# Editing a nanobody against a helix-turn-helix protein

A methionine, with a flexible and greasy side chain, sits on one of the helices of the target, a DNA-binding helix-turn-helix protein from Coriobacteriaceae. Around it lie small hydrophobic residues, with arginine and aspartate nearby. The structures and binding changes described here come from a computational model, and none has been measured.

Target sequence: MEKKERRLRLGRNIKARRIEAGHSMRQFAAMVGTSHNYLWEIETGRVSVGFDILCVIADSLGVRVRDLVDF

Starting nanobody: QVQLQESGGGLVQPGGSLRLSCAASGRTYGIPVSSWFRQAPGKEREFVAVANRVVDETFYADSVQGRFTVSRDDAKNTVYLQMNSLKPEDTAVYYCAIIVKISADTRKIYWGQGTQVTVSS

Here is the predicted structure of the unmutated complex.
């Protein structure tokens, strides 16, 4: 799996879980302590998400990191 | 290193009020992001509220909007969740969480151990 495909899959998994939880991007960015734009870049696979931010994302969604990184 | 001490939970009748406290000790730099989550038996942990002082925004879950209020006391490094008009469906273990910035690119979330809130008729 190419790096681009991994980032896209992770981004889609994060977005799906955020939407399931009923969080807007603005609300979720505030919860995670990041910017709306950086969250958008993560969810669209445009950046390599940092591990610490990924851990905070998983915690904020009530899931494990391995539930998001399912590949 | 940050440690969180939760308190203020308990048993309350419907319509009653409780104030939860979450006291932070250690290097917190004034608690820039604080959150409350809750987990009822057999359910996933759900978001309740966040106060983000970096962007000066506060958000509440729809189910608690207008009934719950977050506040803080910077001198005590303590955040509060005021819960009014409590309902049986608010019954859960409540967790506070804070996010601290360790460096420009590093953040860490710290969790309290949880405090039980029971609303029973």
């Amino acid at each position: 799996m190419e790096k681009k495909e991994r980032r896209l899959r992770l981004g889609r998994n994060i977005k799906a879980r955020r939407i399931e939880a009923g969080h807007s991007m603005r609300q979720f960015a505030a919860m995670v302590g990041t910017s709306h734009n950086y969250l958008w870049e993560i969810e669209t696979g445009r950046v390599s998400v940092g591990f610490d931010i990924l851990c905070v994302i998983a915690d904020s969604l009530g899931v494990r990191v391995r539930d998001l990184v399912d590949f | 290193q940050v440690q969180l001490q939760e308190s203020g939970g308990g048993l309350v009748q419907p319509g009653g009020s409780l104030r939860l406290s979450c006291a932070a000790s250690g290097r917190t730099y004034g608690i820039p992001v604080s959150s409350w989550f809750r987990q009822a038996p057999g359910k996933e942990r759900e978001f309740v509220a966040v106060a983000n002082r970096v962007v000066d925004e506060t958000f509440y879950a729809d189910s608690v909007q207008g009934r719950f209020t977050v506040s803080r006391d910077d001198a005590k490094n303590t955040v509060y969740l005021q819960m009014n008009s409590l309902k049986p469906e608010d019954t859960a273990v409540y967790y506070c969480a804070i996010i601290v910035k360790i460096s420009a690119d590093t953040r860490k979330i710290y969790w309290g151990q949880g405090t039980q809130v029971t609303v029973s008729s």

Residues are numbered sequentially along each chain, without an antibody numbering scheme. At the start, the nanobody's framework residues F37 and F47 and its CDR2 residue V50 gather around that methionine, target M31. The rest of CDR2 faces target R26, Q27 and A30, while CDR3 reaches target V32, G33, I53, V56 and D59. Every edit is to the nanobody, and each design is compared with the template, the best design so far.

1. R107->I leaves predicted affinity about the same. In CDR3, the arginine hydrogen-bonds to the backbone of target G33 and leans on target I53. Isoleucine gives up the bond but touches target V56 as well as I53, so added nonpolar contact may offset the loss. The template stays.

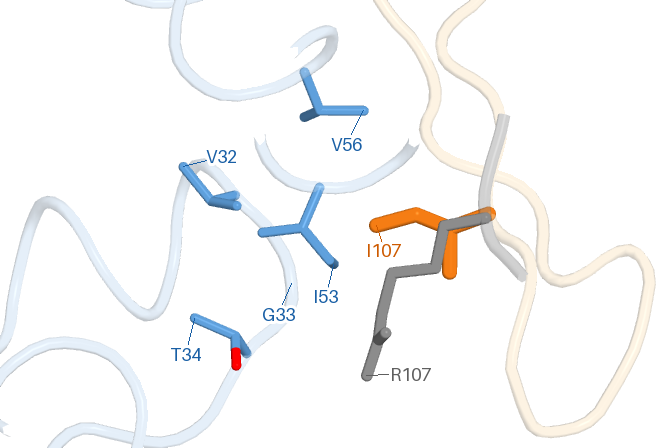
R107->I near target G33, I53 and V56, with the old side chain gray, the new one orange and target residues blue. Throughout, dashed lines are the polar contacts of just the one model drawn; the text counts only contacts that most of the models share.

2. With E57->K + I99->Q, predicted affinity is much lower. In the template, E57 of CDR2 forms a salt bridge with target R26, and I99 of CDR3 rests against target V32 and V56. The variant cannot be placed reliably. Like charges meeting, or a polar amide among valines, could each be responsible.

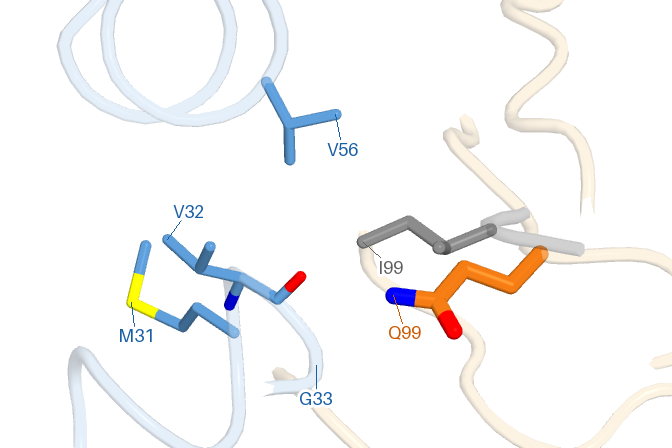
I99->Q near target V32 and V56, with the variant laid onto the template's pose.

3. V55->I + I109->M is expected to enhance affinity. In CDR2, V55 has no consistent contact, whereas the longer isoleucine reaches target A30. In CDR3, methionine keeps I109's contact with target V56 and drops the one with target D59. Both new side chains meet nonpolar partners, though their contributions cannot be separated. This design becomes the template.

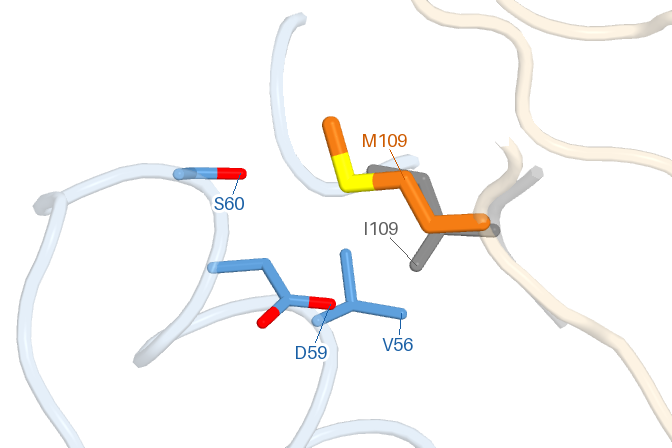
I109->M beside target V56, D59 and S60.

4. The modelled interaction gets weaker with N52->T. This CDR2 asparagine touches target A30 and hydrogen-bonds to its backbone. Threonine keeps only the touch, and nanobody V50 now meets A30 too. The shorter side chain probably cannot place a polar group where the amide does, and the template keeps N52.

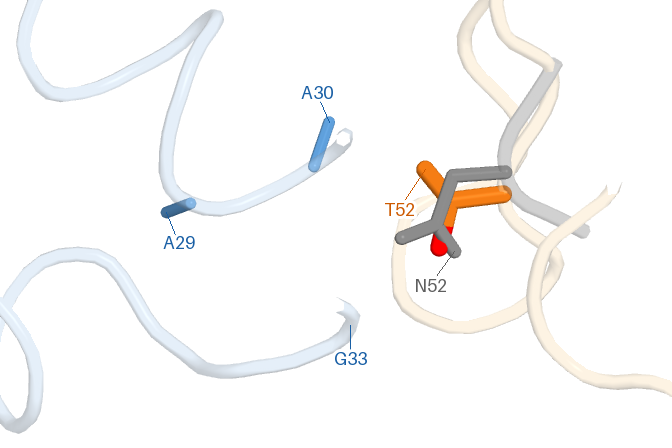
N52->T beside target A29, A30 and G33.

5. E57->W + M109->A sharply decreases predicted affinity. Tryptophan cannot reproduce E57's salt bridge with target R26, and alanine has little with which to replace M109's contact with target V56. The model finds no dependable binding arrangement, so it is unclear which change matters more.

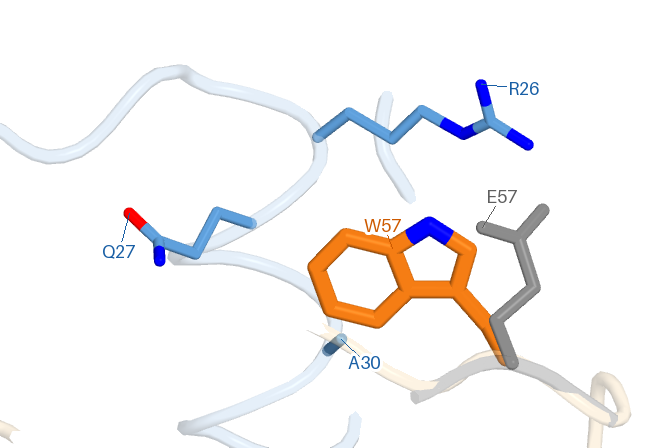
E57->W near target R26, Q27 and A30, with the variant laid onto the template's pose.

6. The design carrying N52->I + F59->Y is predicted to bind far more weakly. Isoleucine cannot make N52's hydrogen bond to the backbone of target A30, and tyrosine adds a hydroxyl to the CDR2 ring lying across target R26, Q27 and A30. The variant's position on the target is too uncertain to read new contacts from it.

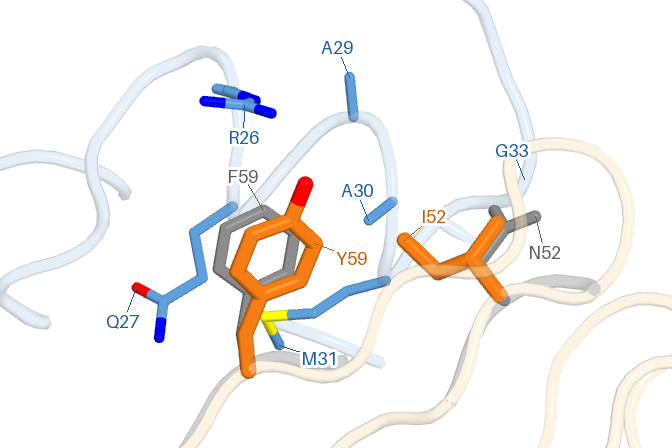
N52->I + F59->Y near target R26, Q27 and A30, with the variant laid onto the template's pose.

7. Predicted affinity increases with P32->I + D105->G. In CDR1, proline has no lasting contact, and isoleucine only grazes target G33. In CDR3, both aspartate and glycine sit at the fringe of target D52. These faint contacts explain little; removing a negative charge near D52 or freeing the loop backbones may help. Both edits enter the template.

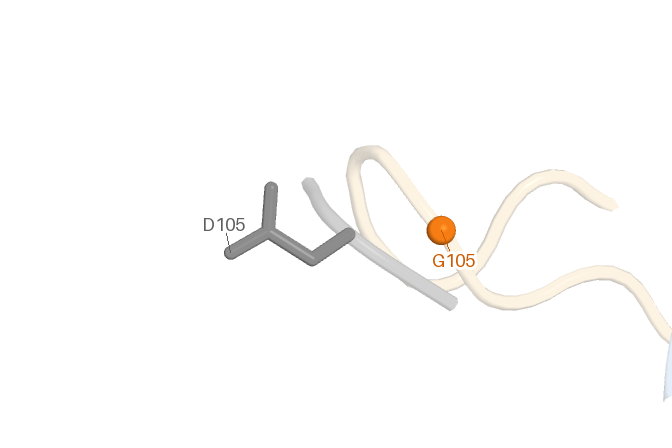
D105->G, with the old binder laid onto the new pose and no target residue close enough to draw.

8. F59->Y + I99->L is expected to reduce affinity greatly. Tyrosine still covers target R26, Q27 and A30, but leucine reaches only target V56, where isoleucine also meets target V32. Nanobody M109 loses V56, while nanobody V33 gains target M31. The differently branched leucine may fit the valines poorly, although the hydroxyl could equally be at fault.

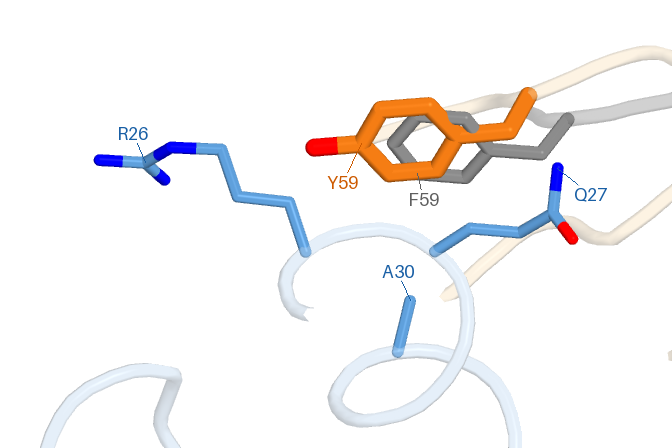
F59->Y against target R26, Q27 and A30.

9. For E57->Q + F59->V, the modelled interaction gets much weaker. Neutral glutamine loses the salt bridge to target R26 and merely brushes target A30. Valine retains target Q27 but not the ring's contacts with R26 and A30. Nanobody T106 now meets target D52, which apparently does not make up for CDR2's thinner coverage of the helix.

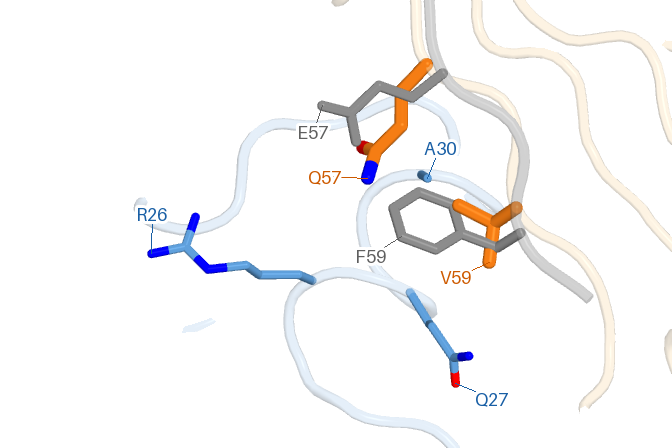
E57->Q + F59->V near target R26, Q27 and A30.

10. V50->Y + E57->Q gives a much lower predicted affinity. The nanobody adopts a different pose, in which tyrosine still touches target M31 and hydrogen-bonds to the backbone of target S60. Glutamine trades the salt bridge with target R26 for a bond to M31's backbone. The ring may be too bulky for valine's place, but the lost charge could also contribute.

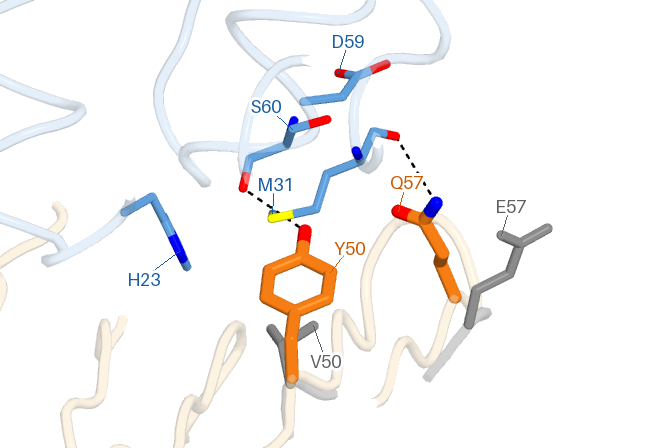
V50->Y + E57->Q near target H23, M31, D59 and S60, with the old binder laid onto the new pose.

11. Predicted affinity decreases with V50->S. Valine lies against target M31, whereas serine hydrogen-bonds to that residue's backbone, and the pose again changes. This single edit suggests that a compact nonpolar side chain helps seat the nanobody on the methionine, and that a new hydrogen bond is a poor substitute.

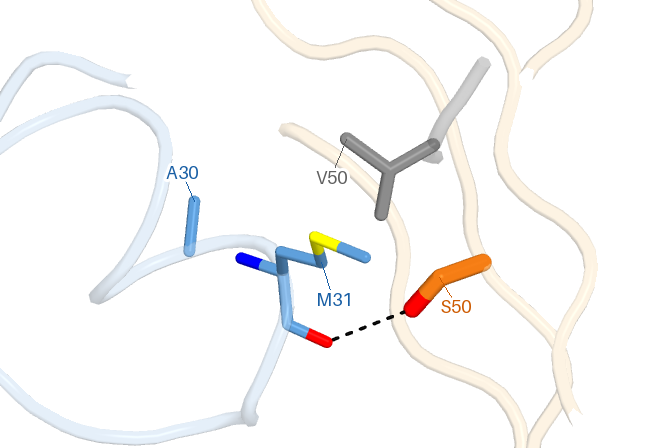
V50->S beside target A30 and M31.

12. R107->I, now on the updated template, makes no appreciable difference to predicted affinity. Arginine's hydrogen bond to the backbone of target G33 gives way to isoleucine contacts with target D52, I53 and V56. The exchange again looks even, and the template is unchanged.

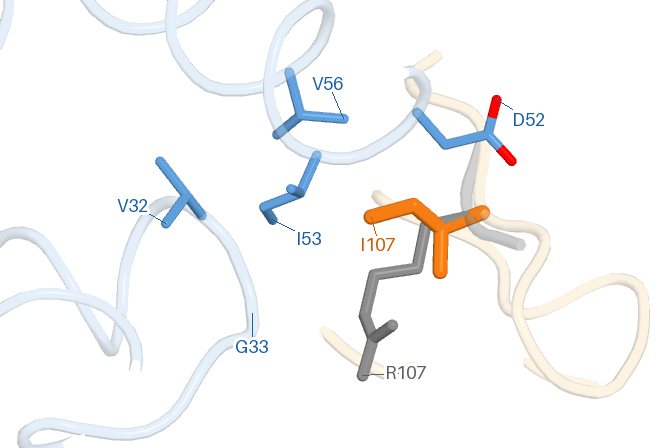
R107->I among target G33, D52, I53 and V56.

13. With T106->S + R107->I, the nanobody is predicted to bind more tightly. In CDR3, threonine only skims target D52, but serine hydrogen-bonds to it. Isoleucine again replaces the bond to target G33 with contacts to target D52, I53 and V56. Since R107->I alone is neutral on this template, the gain appears to need the serine, by itself or with its new neighbor. Both edits are carried forward.

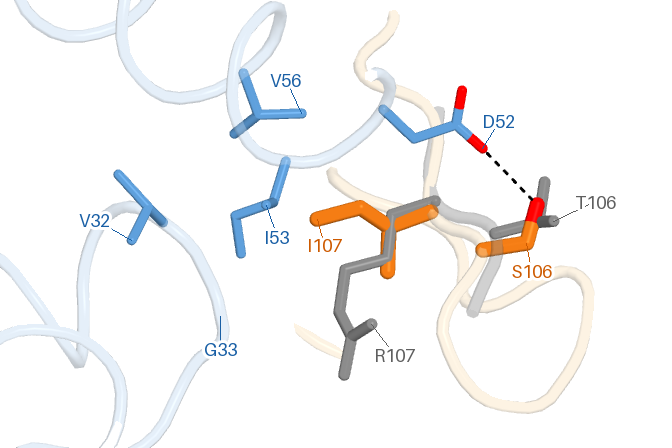
T106->S + R107->I beside target D52, I53 and V56.

14. V50->I + F59->Y lowers predicted affinity steeply. Isoleucine adds target A30 to valine's contact with target M31, and tyrosine hydrogen-bonds to target R26 while staying against Q27 and A30. However, nanobody N52 loses its close fit against A30, and nanobody I107 loses target D52. Two slightly larger side chains may crowd CDR2 and shift the interface.

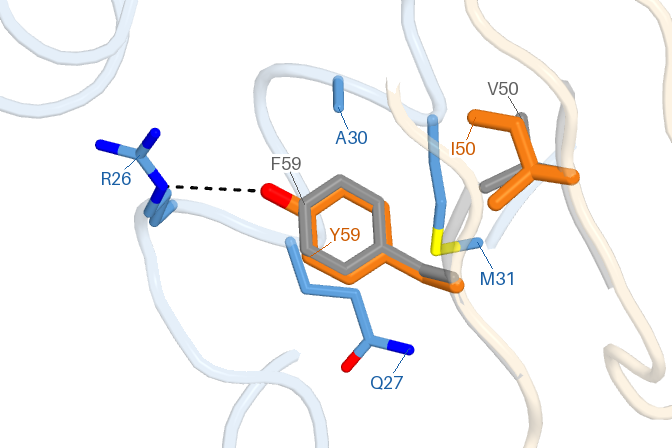
V50->I + F59->Y along target R26, Q27, A30 and M31.

15. G105->N leaves the modelled interaction essentially unchanged. Glycine and asparagine both make only glancing contact with target D52. This CDR3 position seems to tolerate a neutral side chain, so glycine's flexibility is probably not essential. The template retains G105.

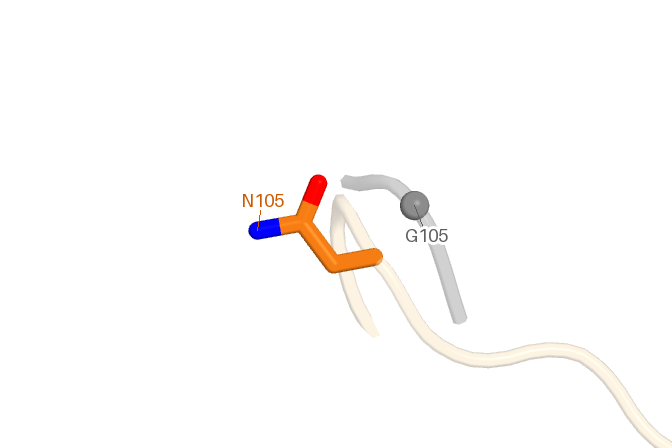
G105->N, with no target residue close enough to draw.

16. Predicted affinity is far lower with F59->M. Methionine touches target R26, Q27 and A30, just as the ring does. Elsewhere, nanobody V50 gains A30 and the backbone of nanobody I107 bonds to target D52, but framework F37 and W111 lose target S60 and D59, respectively. A flat, rigid ring may hold the whole nanobody in an orientation that a flexible chain cannot.

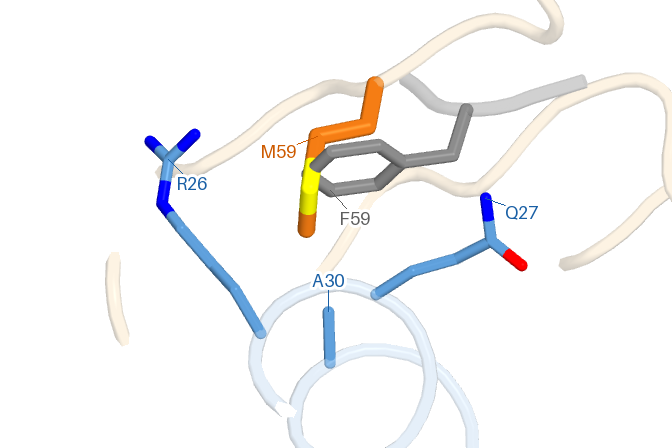
F59->M against target R26, Q27 and A30.

17. N52->L is expected to reduce affinity. Leucine is close to asparagine in size and still touches target A30, but cannot hydrogen-bond to its backbone. Nanobody V50 shifts from target M31 to A30, and nanobody F37 loses target S60. Together with the threonine result, this points to the amide's hydrogen bond as what matters here.

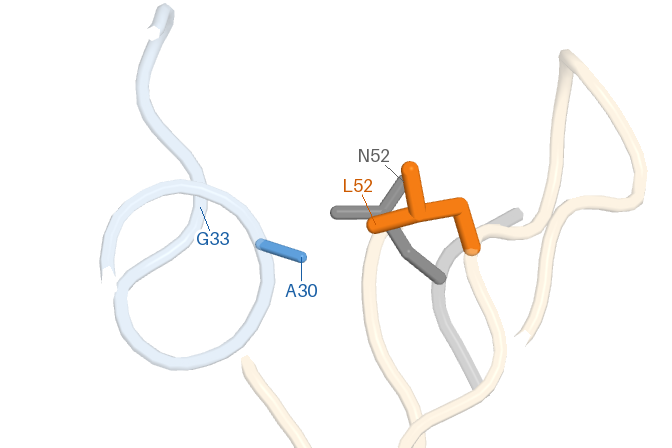
N52->L beside target A30 and G33.

18. The modelled interaction gets far weaker with F59->I. Of the ring's partners, isoleucine keeps only target R26. The nanobody's F37 loses target S60, its R45 loses a bond to the backbone of target D59, and its I107 loses target I53. New contacts from nanobody V33, V50 and the I107 backbone apparently fail to compensate. As with methionine, hydrophobicity alone seems insufficient.

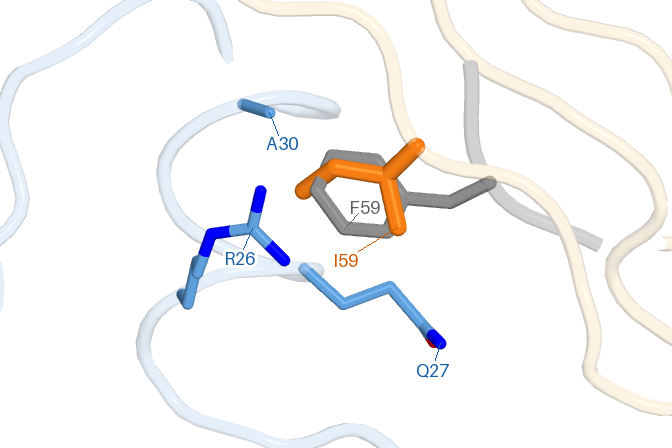
F59->I near target R26, Q27 and A30.

19. S106->K increases predicted affinity. Serine's hydrogen bond to target D52 disappears and lysine only brushes that residue, but the backbone of nanobody I107 now bonds to it. Lysine's positive charge may favor the nearby aspartate, although no salt bridge appears. The serine's bond is thus dispensable, and loop positioning may underlie both gains at this position. The edit is kept.

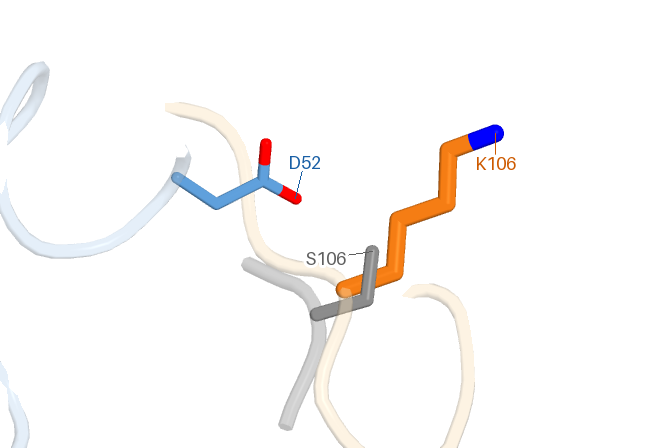
S106->K near target D52.

Design 19 is the best overall, with a much higher predicted affinity than the start and a confidently modelled interface. Its net changes are P32->I + V55->I + D105->G + T106->K + R107->I + I109->M.

Final nanobody: QVQLQESGGGLVQPGGSLRLSCAASGRTYGIIVSSWFRQAPGKEREFVAVANRVIDETFYADSVQGRFTVSRDDAKNTVYLQMNSLKPEDTAVYYCAIIVKISAGKIKMYWGQGTQVTVSS

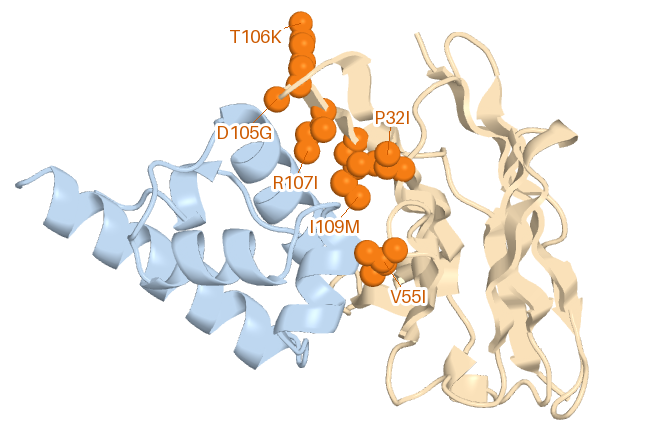
The final complex, with the target pale blue, the nanobody pale orange and side chains that differ from the start as orange spheres.

The predictions favor a nanobody that surrounds target M31 with hydrophobic side chains: the aromatic F37 and F47, and the compact V50. In CDR2, they favor phenylalanine at 59 across target R26, Q27 and A30, and asparagine at 52 to bond with A30's backbone. Nanobody R45 and W111, never edited, hold target D59, and the backbone of nanobody Y60 bonds to target Q27.

In CDR3, the favored arrangement gathers I99, I107 and M109 around target V56, with I99 also reaching target V32 and I107 reaching target I53. Near target D52, the predictions prefer lysine at nanobody position 106 and accept glycine or asparagine at 105.

They disfavor aliphatic replacements for nanobody F59, loss of the N52 amide, and serine in place of V50. Tyrosine at 59, larger residues at 50 and replacements for E57 or I99 also fare poorly, but only ever appear alongside other edits; E57's salt bridge is not even among the final contacts. Above all, the predictions argue against trading the fit around target A30 and M31 for an extra hydrogen bond.